Redesigning a minibinder against a nucleoside phosphorylase

The target is pyrimidine/purine nucleoside phosphorylase from Geotalea uraniireducens: MSEFKNVTIIREANVYFNGGVTSRTIIFDSGCKKTLGVMMPGDYEFNTGSAELMEILSGDLDVLLPGADSWQTIKGGESFDVPANAAFKLKVKSLTDYCCSFLD

The starting binder has 83 residues: SMKEYVKELLVKLEELVKELEEMLASDEPIDRDDANALLVEIAETANEIKKNVKDEELKRRFKRLRKRFQKGNKEYYDRFPGP

This is the structural model for those sequences.
């Protein structure tokens, strides 16, 4: 559906959990970064540097955000924010395609 | 007691932050999964301290460790954006 034009792509993949989560880093002319990635079904936990916007392009997952008491279901076409310097948990229920933006 | 629990968590947090600082200072390649696991453990330990700390001296100790964590966290993600 959508595309990024005239970007720098870091050739080396970002690999987590022995391939369960993989992405590539995209750098825009502005200096902004995003990652484009895929998550296989599984349970994952990540830490953040900057706050993040996780856009789910397709897929189905539950997320437990920092300080939350309950899991939220996120499906393709939806997104969620994660605070900086925090950990969040994912239960990925189906193969998930995502874009992560870093909110300085 | 809660005060002793927080003291134990602060000892743990300091050890983890030192590990982060050592990882960042090393010439060895950084494994993303090892780094992520360490950073997750730091964030979770810090959150548990924040929820339970009441003593003012322990709060000051926590704030110093949190500043060290945030510095290391920024240094790491400047090099390794993710996920």
């Amino acid at each position: 559906m959508s595309e990024f034009k005239n970007v720098t792509i870091i050739r080396e993949a970002n690999v987590y959990f022995n391939g369960g989560v993989t992405s590539r880093t995209i750098i825009f002319d502005s200096g902004c970064k995003k990652t484009l990635g895929v998550m296989m079904p599984g349970d994952y936990e990540f830490n953040t540097g900057s706050a993040e916007l996780m856009e789910i392009l397709s897929g189905d997952l539950d997320v437990l955000l920092p300080g939350a008491d309950s899991w939220q279901t996120i499906k393709g076409g939806e997104s969620f924010d994660v605070p900086a310097n925090a950990a969040f948990k994912l239960k990925v229920k189906s193969l998930t395609d995502y874009c992560c933006s870093f909110l300085d | 007691s809660m005060k002793e629990y927080v003291k134990e968590l602060l000892v743990k947090l300091e050890e983890l932050v030192k590990e982060l600082e050592e990882m960042l200072a090393s010439d060895e390649p950084i494994d993303r999964d090892d780094a992520n696991a360490l950073l997750v453990e730091i964030a979770e330990t810090a959150n548990e301290i924040k929820k339970n700390v009441k003593d003012e001296e322990l709060k000051r100790r926590f704030k110093r460790l949190r500043k060290r964590f945030q510095k290391g966290n920024k240094e790491y993600y400047d090099r390794f954006p993710g996920p």

The site consists mostly of β-strands and centers on target residues Glu45 to Gly49, flanked by Asn14 to Phe17 and Asn85 to Ala87. The binder meets it with its second and third helices and its C-terminal tail. All structures and binding outcomes here are computed, not measured. Each variant is built on and compared with the template, the best design so far, which changes only when a variant improves on it.

Adding Asn36Tyr/Glu44Met/Gln70Glu/Asp78Glu to the binder is predicted to weaken binding. Binder Asn36, on the second helix, hydrogen bonds to the backbone of target Glu45 and Asn47; tyrosine keeps only the latter bond and leans on target Tyr16. Binder Arg32 also loses its hydrogen bonds to target Asn14 and Tyr16. The larger ring may disturb this polar network, outweighing the new contacts of binder Met44 and Glu70.

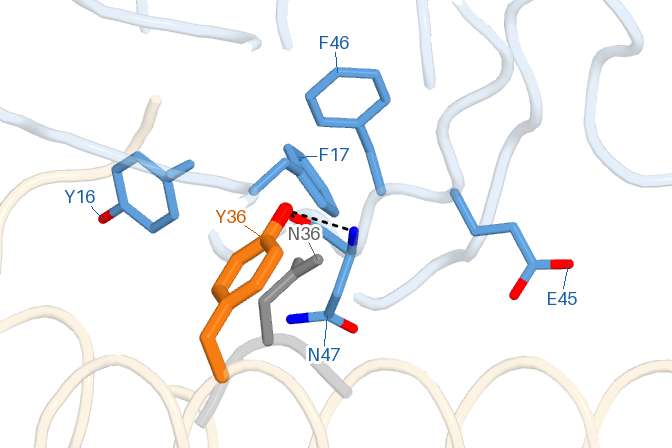
Asn36Tyr near target Tyr16 and Glu45 to Asn47, with the old side chain gray, the new one orange and target residues blue. Each close-up shows one of several predicted models, with close polar atoms joined by dashes; the description keeps to bonds found in a majority of the models.

The binder bearing Arg32Tyr/Val40Asn/Pro83Met is expected to engage the target far less tightly than the template does. Binder Tyr32 touches target Tyr16 but lacks arginine's hydrogen bonds. Binder Asn40 adds bonds to the target backbone, and Met83, at the tail's tip, reaches target Met39, Met54 and Phe88. Added contacts, then, need not make a better design.

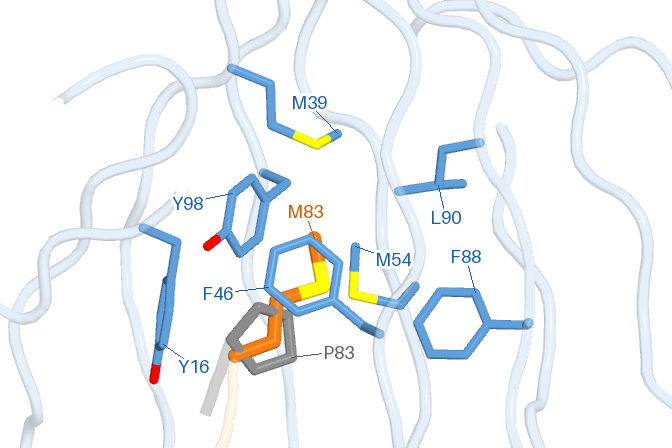
Pro83Met among target Met39, Phe46, Met54, Phe88 and Tyr98.

Tyr77His, on the third helix, seems to help binding in the model and gives the new template. Histidine keeps a hydrogen bond to the side chain of target Asn47, rests against that residue, and trades a bond to its backbone for one to the backbone of target Gly49. The smaller ring probably fits this stretch better. The tail also gains contacts with target Thr25 and Tyr98.

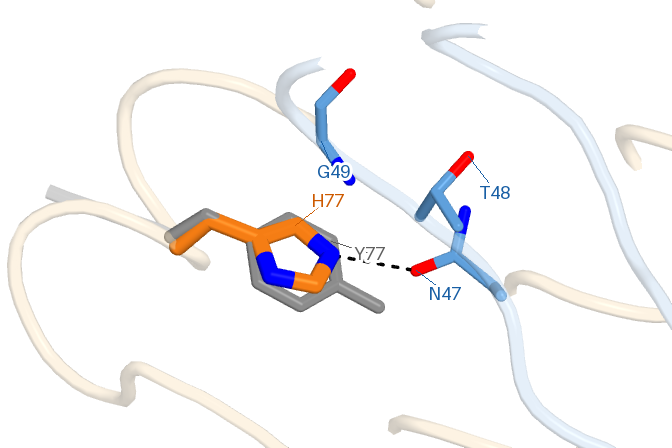
Tyr77His beside target Asn47, Thr48 and Gly49.

Relative to the template, Arg32His/Asp33Met/Asn36Phe/Leu39His makes a far poorer predicted binder. Binder positions 32, 33 and 36 all lose their hydrogen bonds, including that from Asp33 to the backbone of target Phe17, and binder Val40 loses touch with target Glu45 to Asn47. The replacements still meet the target, but nonpolar methionine and phenylalanine presumably make poor partners for exposed backbone.

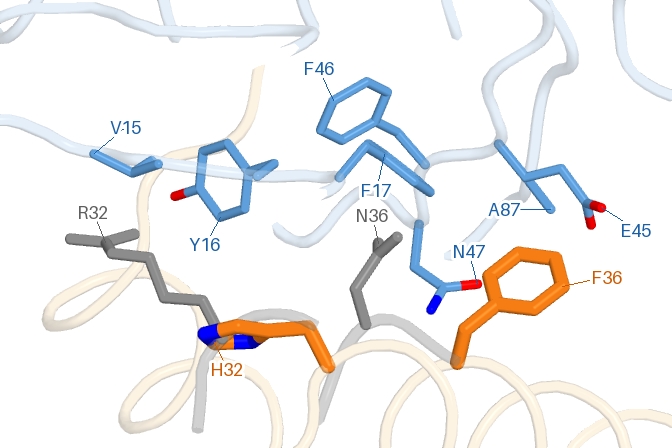
Asn36Phe and Arg32His near target Val15 to Phe17 and Glu45 to Asn47.

Modeling suggests that, with Arg32Thr/Asp33Gly/Leu39Thr/Gln70Asn, the binder loses much of its affinity. Binder Thr32 and Gly33 bond to the backbone of target Val15 in place of the former partners, while binder Val40 and Ala43 lose contact with target Ala87 and Ala86. The shorter side chains may let the second helix settle differently.

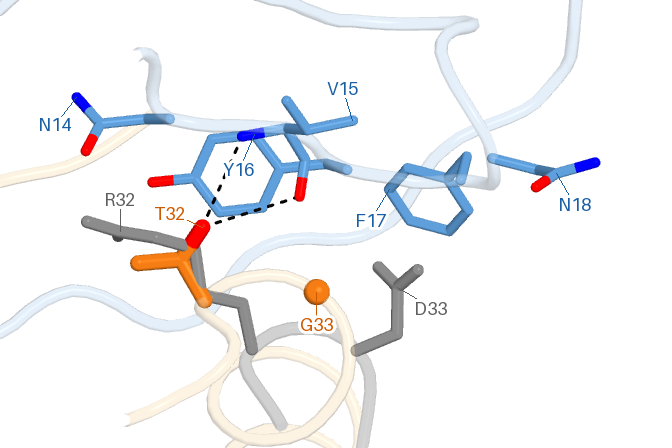
Arg32Thr and Asp33Gly beside target Asn14 to Asn18.

The Glu44Lys/Gln70Glu/His77Lys variant is predicted to associate slightly more readily, and it becomes the template. Binder Glu44 sits near the like charge of target Glu45, whereas lysine forms a salt bridge with it, albeit close to target Lys89. Binder Glu70 still touches target Asn85, and binder Lys77 hydrogen bonds to target Asn47. Relief of repulsion is a plausible cause, though no mutation is isolated.

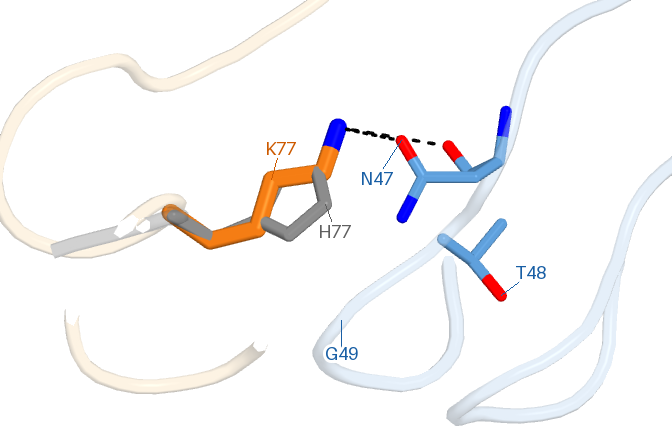
His77Lys beside target Asn47, Thr48 and Gly49.

Adding Val40His/Ala43Leu/Phe69Leu/Pro81Gln is expected to make binding much weaker. The binder cannot be placed reliably, so its new contacts are unknown. In the template, binder Val40 lies against target Glu45 to Asn47 and Ala87, and binder Ala43 against target Ala86. Larger side chains may not fit there.

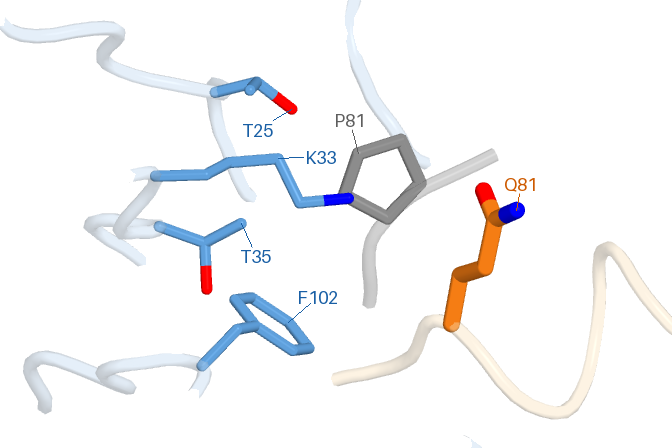
Pro81Gln near target Thr25, Lys33, Thr35 and Phe102.

The binder bearing Glu41Asp/Arg66Met/Glu70Lys/Lys77His is predicted to engage the target about as tightly as the template, which stays. Binder positions 41 and 66 make no lasting target contact, and position 70 touches target Asn85 with either charge. Histidine and lysine at binder position 77 both cover target Asn47 to Gly49, suggesting that either serves.

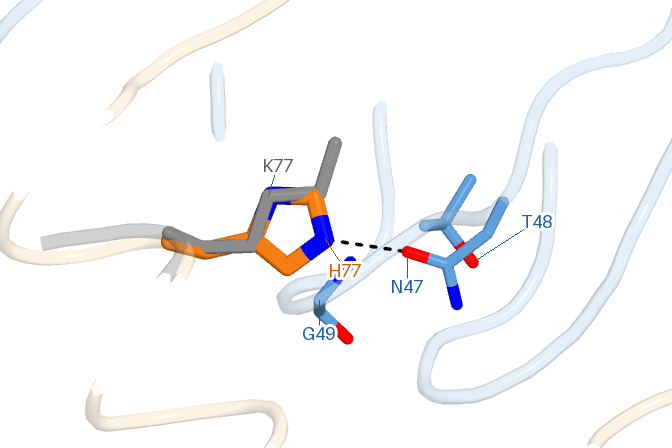
Lys77His beside target Asn47, Thr48 and Gly49.

Asp33Leu/Val40Gln/Gly82Tyr seems to hurt modeled binding severely. No dependable complex emerges to explain why. Leucine cannot supply the side-chain hydrogen bond of binder Asp33, while glutamine and tyrosine add bulk where the template has compact residues.

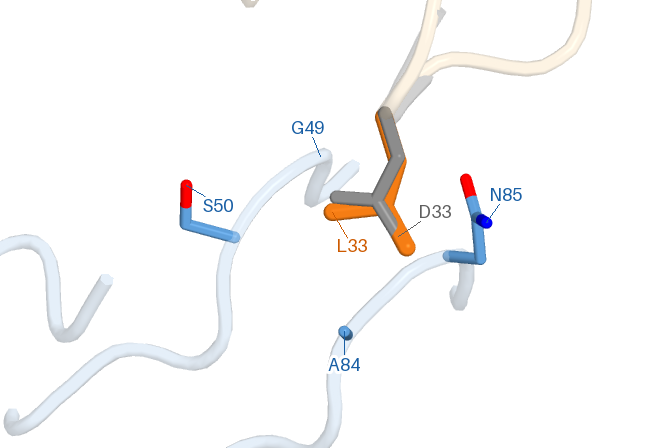
Asp33Leu, with the template laid onto the variant's pose, near target Gly49, Ser50, Ala84 and Asn85.

Relative to the template, Phe69His makes a far poorer predicted binder. This mutation alone leaves the binding geometry uncertain. Binder Phe69, on the third helix, rests against target Asn85, a modest contact that hardly explains so large an effect. Its hydrophobic ring may also support the binder's own fold.

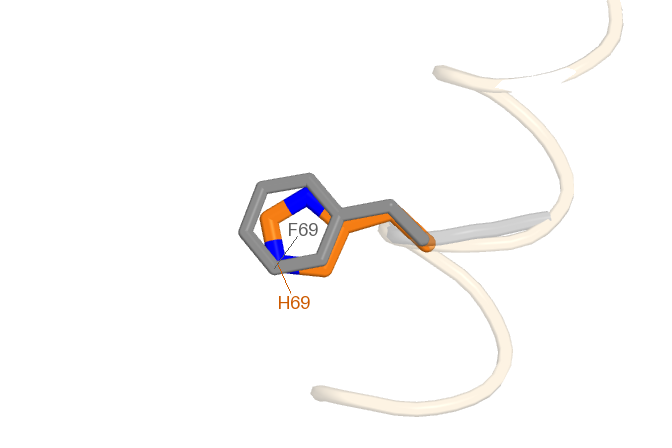
Phe69His, with the template laid onto the variant's pose.

Modeling suggests that, with Leu39Tyr/Asn73His/Pro83His, the binder's affinity falls sharply. Its position on the target is unresolved. In the template, binder Asn73 links target Asn47, Asn85 and the Thr48 backbone through hydrogen bonds, and binder Leu39 also touches target Asn47. Rings at these positions might disrupt that arrangement.

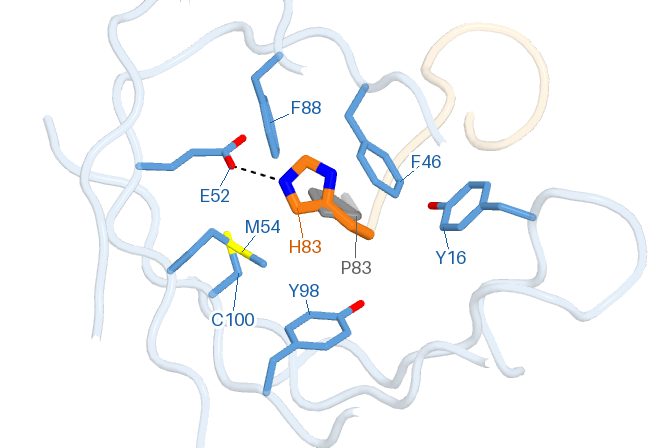
Pro83His near target Phe46, Glu52, Met54 and Tyr98.

The Arg32Tyr/Lys44Tyr/Pro81Asn/Pro83Leu variant is predicted to associate far less readily. It gives up the hydrogen bonds of binder Arg32 and the salt bridge of binder Lys44. In the tail, Asn81 bonds to target Thr25 and Leu83 reaches target Met54 and Phe88, but extra hydrophobic contact again appears unable to offset losses elsewhere.

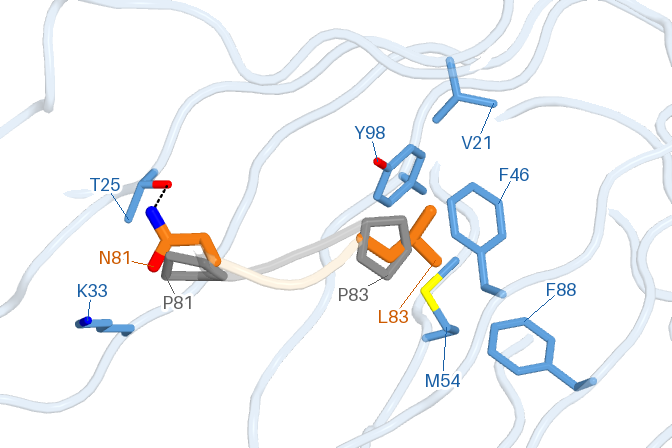
Pro83Leu and Pro81Asn near target Thr25, Phe46, Met54, Phe88 and Tyr98.

Adding Arg32Ser/Val40Asp/Asn73Thr/Pro83Leu is expected to weaken binding greatly. Without a trustworthy structure, the reasons are conjecture. The hydrogen-bonding side chains at binder positions 32 and 73 are shortened, and binder Asp40 would put a negative charge beside target Glu45.

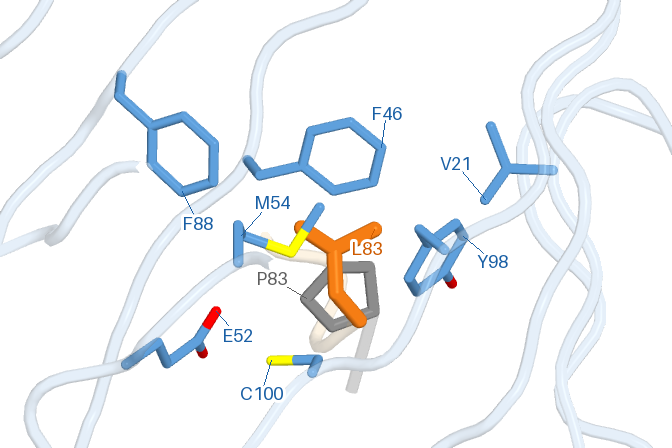
Pro83Leu among target Phe46, Met54, Phe88 and Tyr98.

The binder bearing Asp33Leu/Glu70Thr/Gly82Val/Pro83His is predicted to engage the target far less tightly than the template. Its contacts cannot be assigned with confidence. Binder Gly82 only grazes target Tyr16, Thr35, Glu52 and Phe102, but its size and flexibility may help seat the tail. The loss of binder Asp33 could equally be responsible.

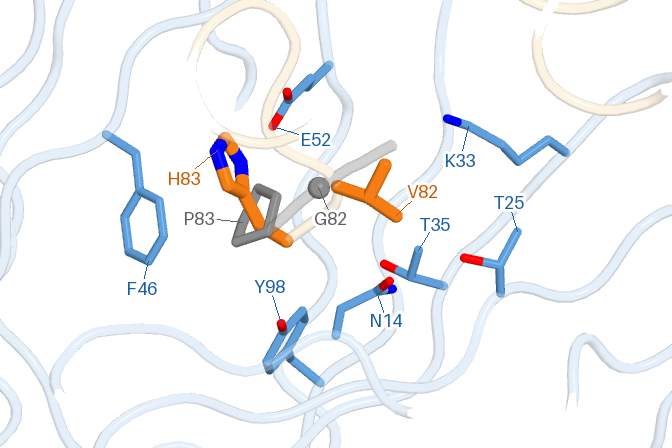
Pro83His and Gly82Val near target Thr35, Phe46, Glu52 and Tyr98.

Val17Ile/Asn47Phe/Glu70Lys/Lys77His seems to help modeled binding slightly, and all four mutations enter the template. The binder's own Asn47, on the second helix, has no stable target contact, whereas phenylalanine reaches the target loop at Pro66 and Gly67. Aromatic rings often stack well on proline, and the mutations at binder positions 70 and 77 appeared earlier in a neutral variant, so this contact is a likely contributor. An indirect effect of binder Ile17, off the interface on the first helix, remains possible.

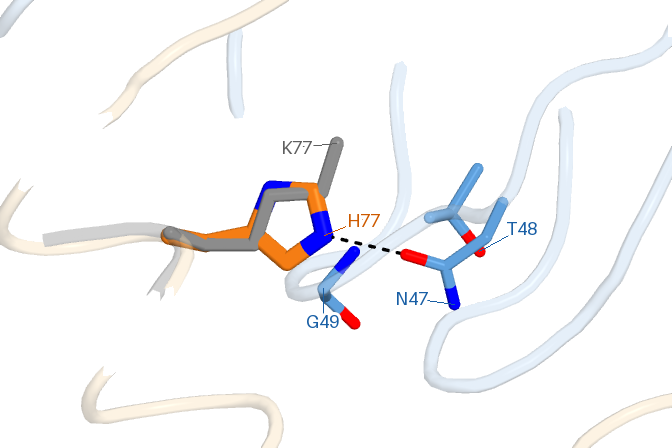
Lys77His with target Asn47, Thr48 and Gly49.

Relative to the template, Lys44Asn makes a roughly equivalent predicted binder, so lysine stays. A hydrogen bond to target Glu45 replaces the salt bridge, and the like-charge pairing with target Lys89 disappears. Between these opposite target charges, a neutral polar side chain apparently does as well as a positive one.

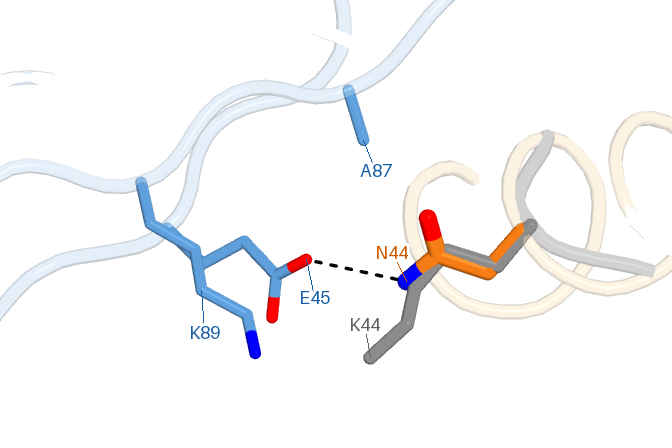
Lys44Asn near target Glu45, Ala87 and Lys89.

Modeling suggests that, with Asn36Trp/Ala43Val/Pro81Gln/Gly82Val, the binder loses much of its affinity. The complex is too uncertain to interpret. Every replacement is larger, and tryptophan is unlikely to reproduce the way binder Asn36 bridges the target backbone. The contacts of binder Pro81 with target Thr25 and Phe102 may also suffer.

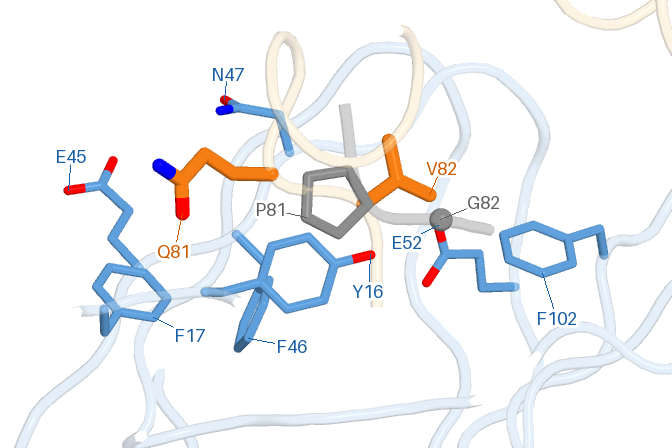
Pro81Gln and Gly82Val, with the template laid onto the variant's pose, near target Tyr16, Phe46, Glu52 and Phe102.

The Pro83Lys variant is predicted to associate about as readily as the template and is not kept. The backbone of binder residue 83 retains its hydrogen bonds to target Ser23, Thr35 and Tyr98. Lysine adds a salt bridge to target Glu52, while binder Pro81 leaves target Phe102. That loss, or the cost of stripping water from a charge, may cancel the gain.

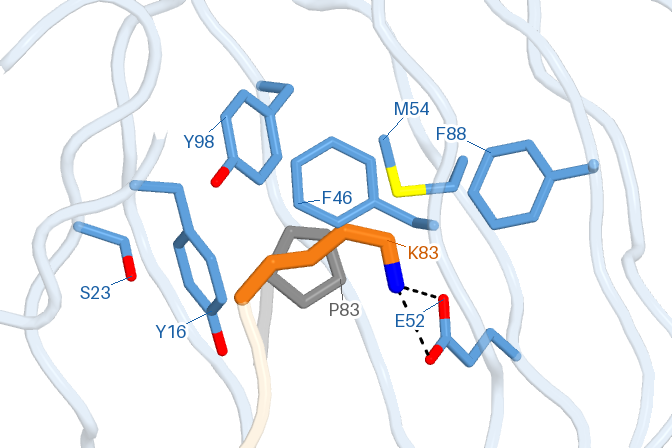
Pro83Lys near target Ser23, Phe46, Glu52 and Tyr98.

Adding Pro83His is expected to leave binding about the same, and the template is unchanged. The backbone hydrogen bonds again persist. Histidine adds bonds to target Glu52 and the target Asn47 backbone, while binder Pro81 loses target Thr25 and Phe102. This tolerance suggests that the earlier variants containing Pro83His suffer mainly from their other mutations.

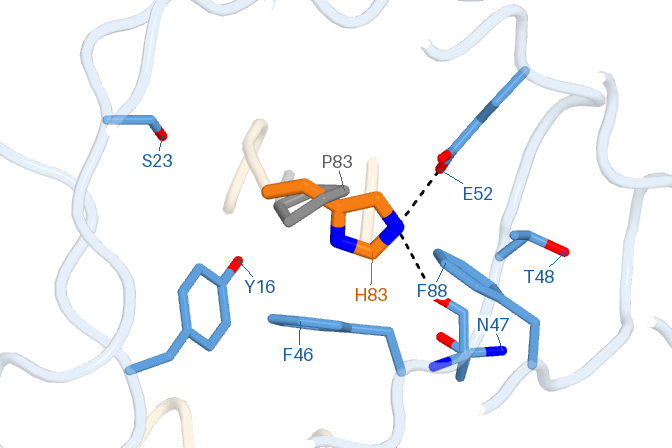
Pro83His near target Ser23, Phe46, Asn47 and Glu52.

The best design carries Val17Ile/Glu44Lys/Asn47Phe/Gln70Lys/Tyr77His. It has a confidently modeled interface and is predicted to bind far better than the starting binder. Its sequence is: SMKEYVKELLVKLEELIKELEEMLASDEPIDRDDANALLVEIAKTAFEIKKNVKDEELKRRFKRLRKRFKKGNKEYHDRFPGP

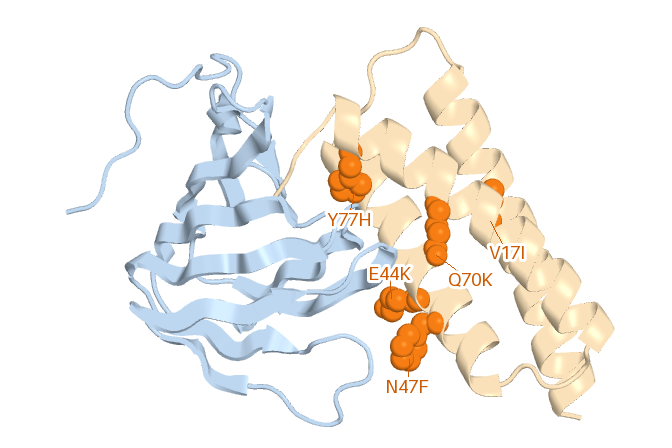
The final complex, with the target pale blue, the binder pale orange and the side chains that differ from the start as orange spheres.

The predictions favor a binder that meets target Glu45 to Gly49 with polar side chains: Asn36, Asn73, and histidine or lysine at 77 in preference to tyrosine. They also favor keeping binder Arg32 and Asp33 against target Asn14 to Phe17, nonpolar Leu39 and compact Val40 and Ala43 on the second helix, and Pro81 and Gly82 in the tail. Most of these preferences rest on combined mutations, but those for His77 over tyrosine and Phe69 over histidine are shown singly.

At the edges, the predictions favor lysine or asparagine at binder position 44, facing target Glu45, and possibly an aromatic ring at binder position 47, facing target Pro66 and Gly67. Binder position 83 accepts proline, lysine or histidine, probably because its backbone does the anchoring. The changes to avoid are those that trade the second helix's hydrogen bonds for bulk, enlarge the small interface residues, or put a polar ring in place of binder Phe69.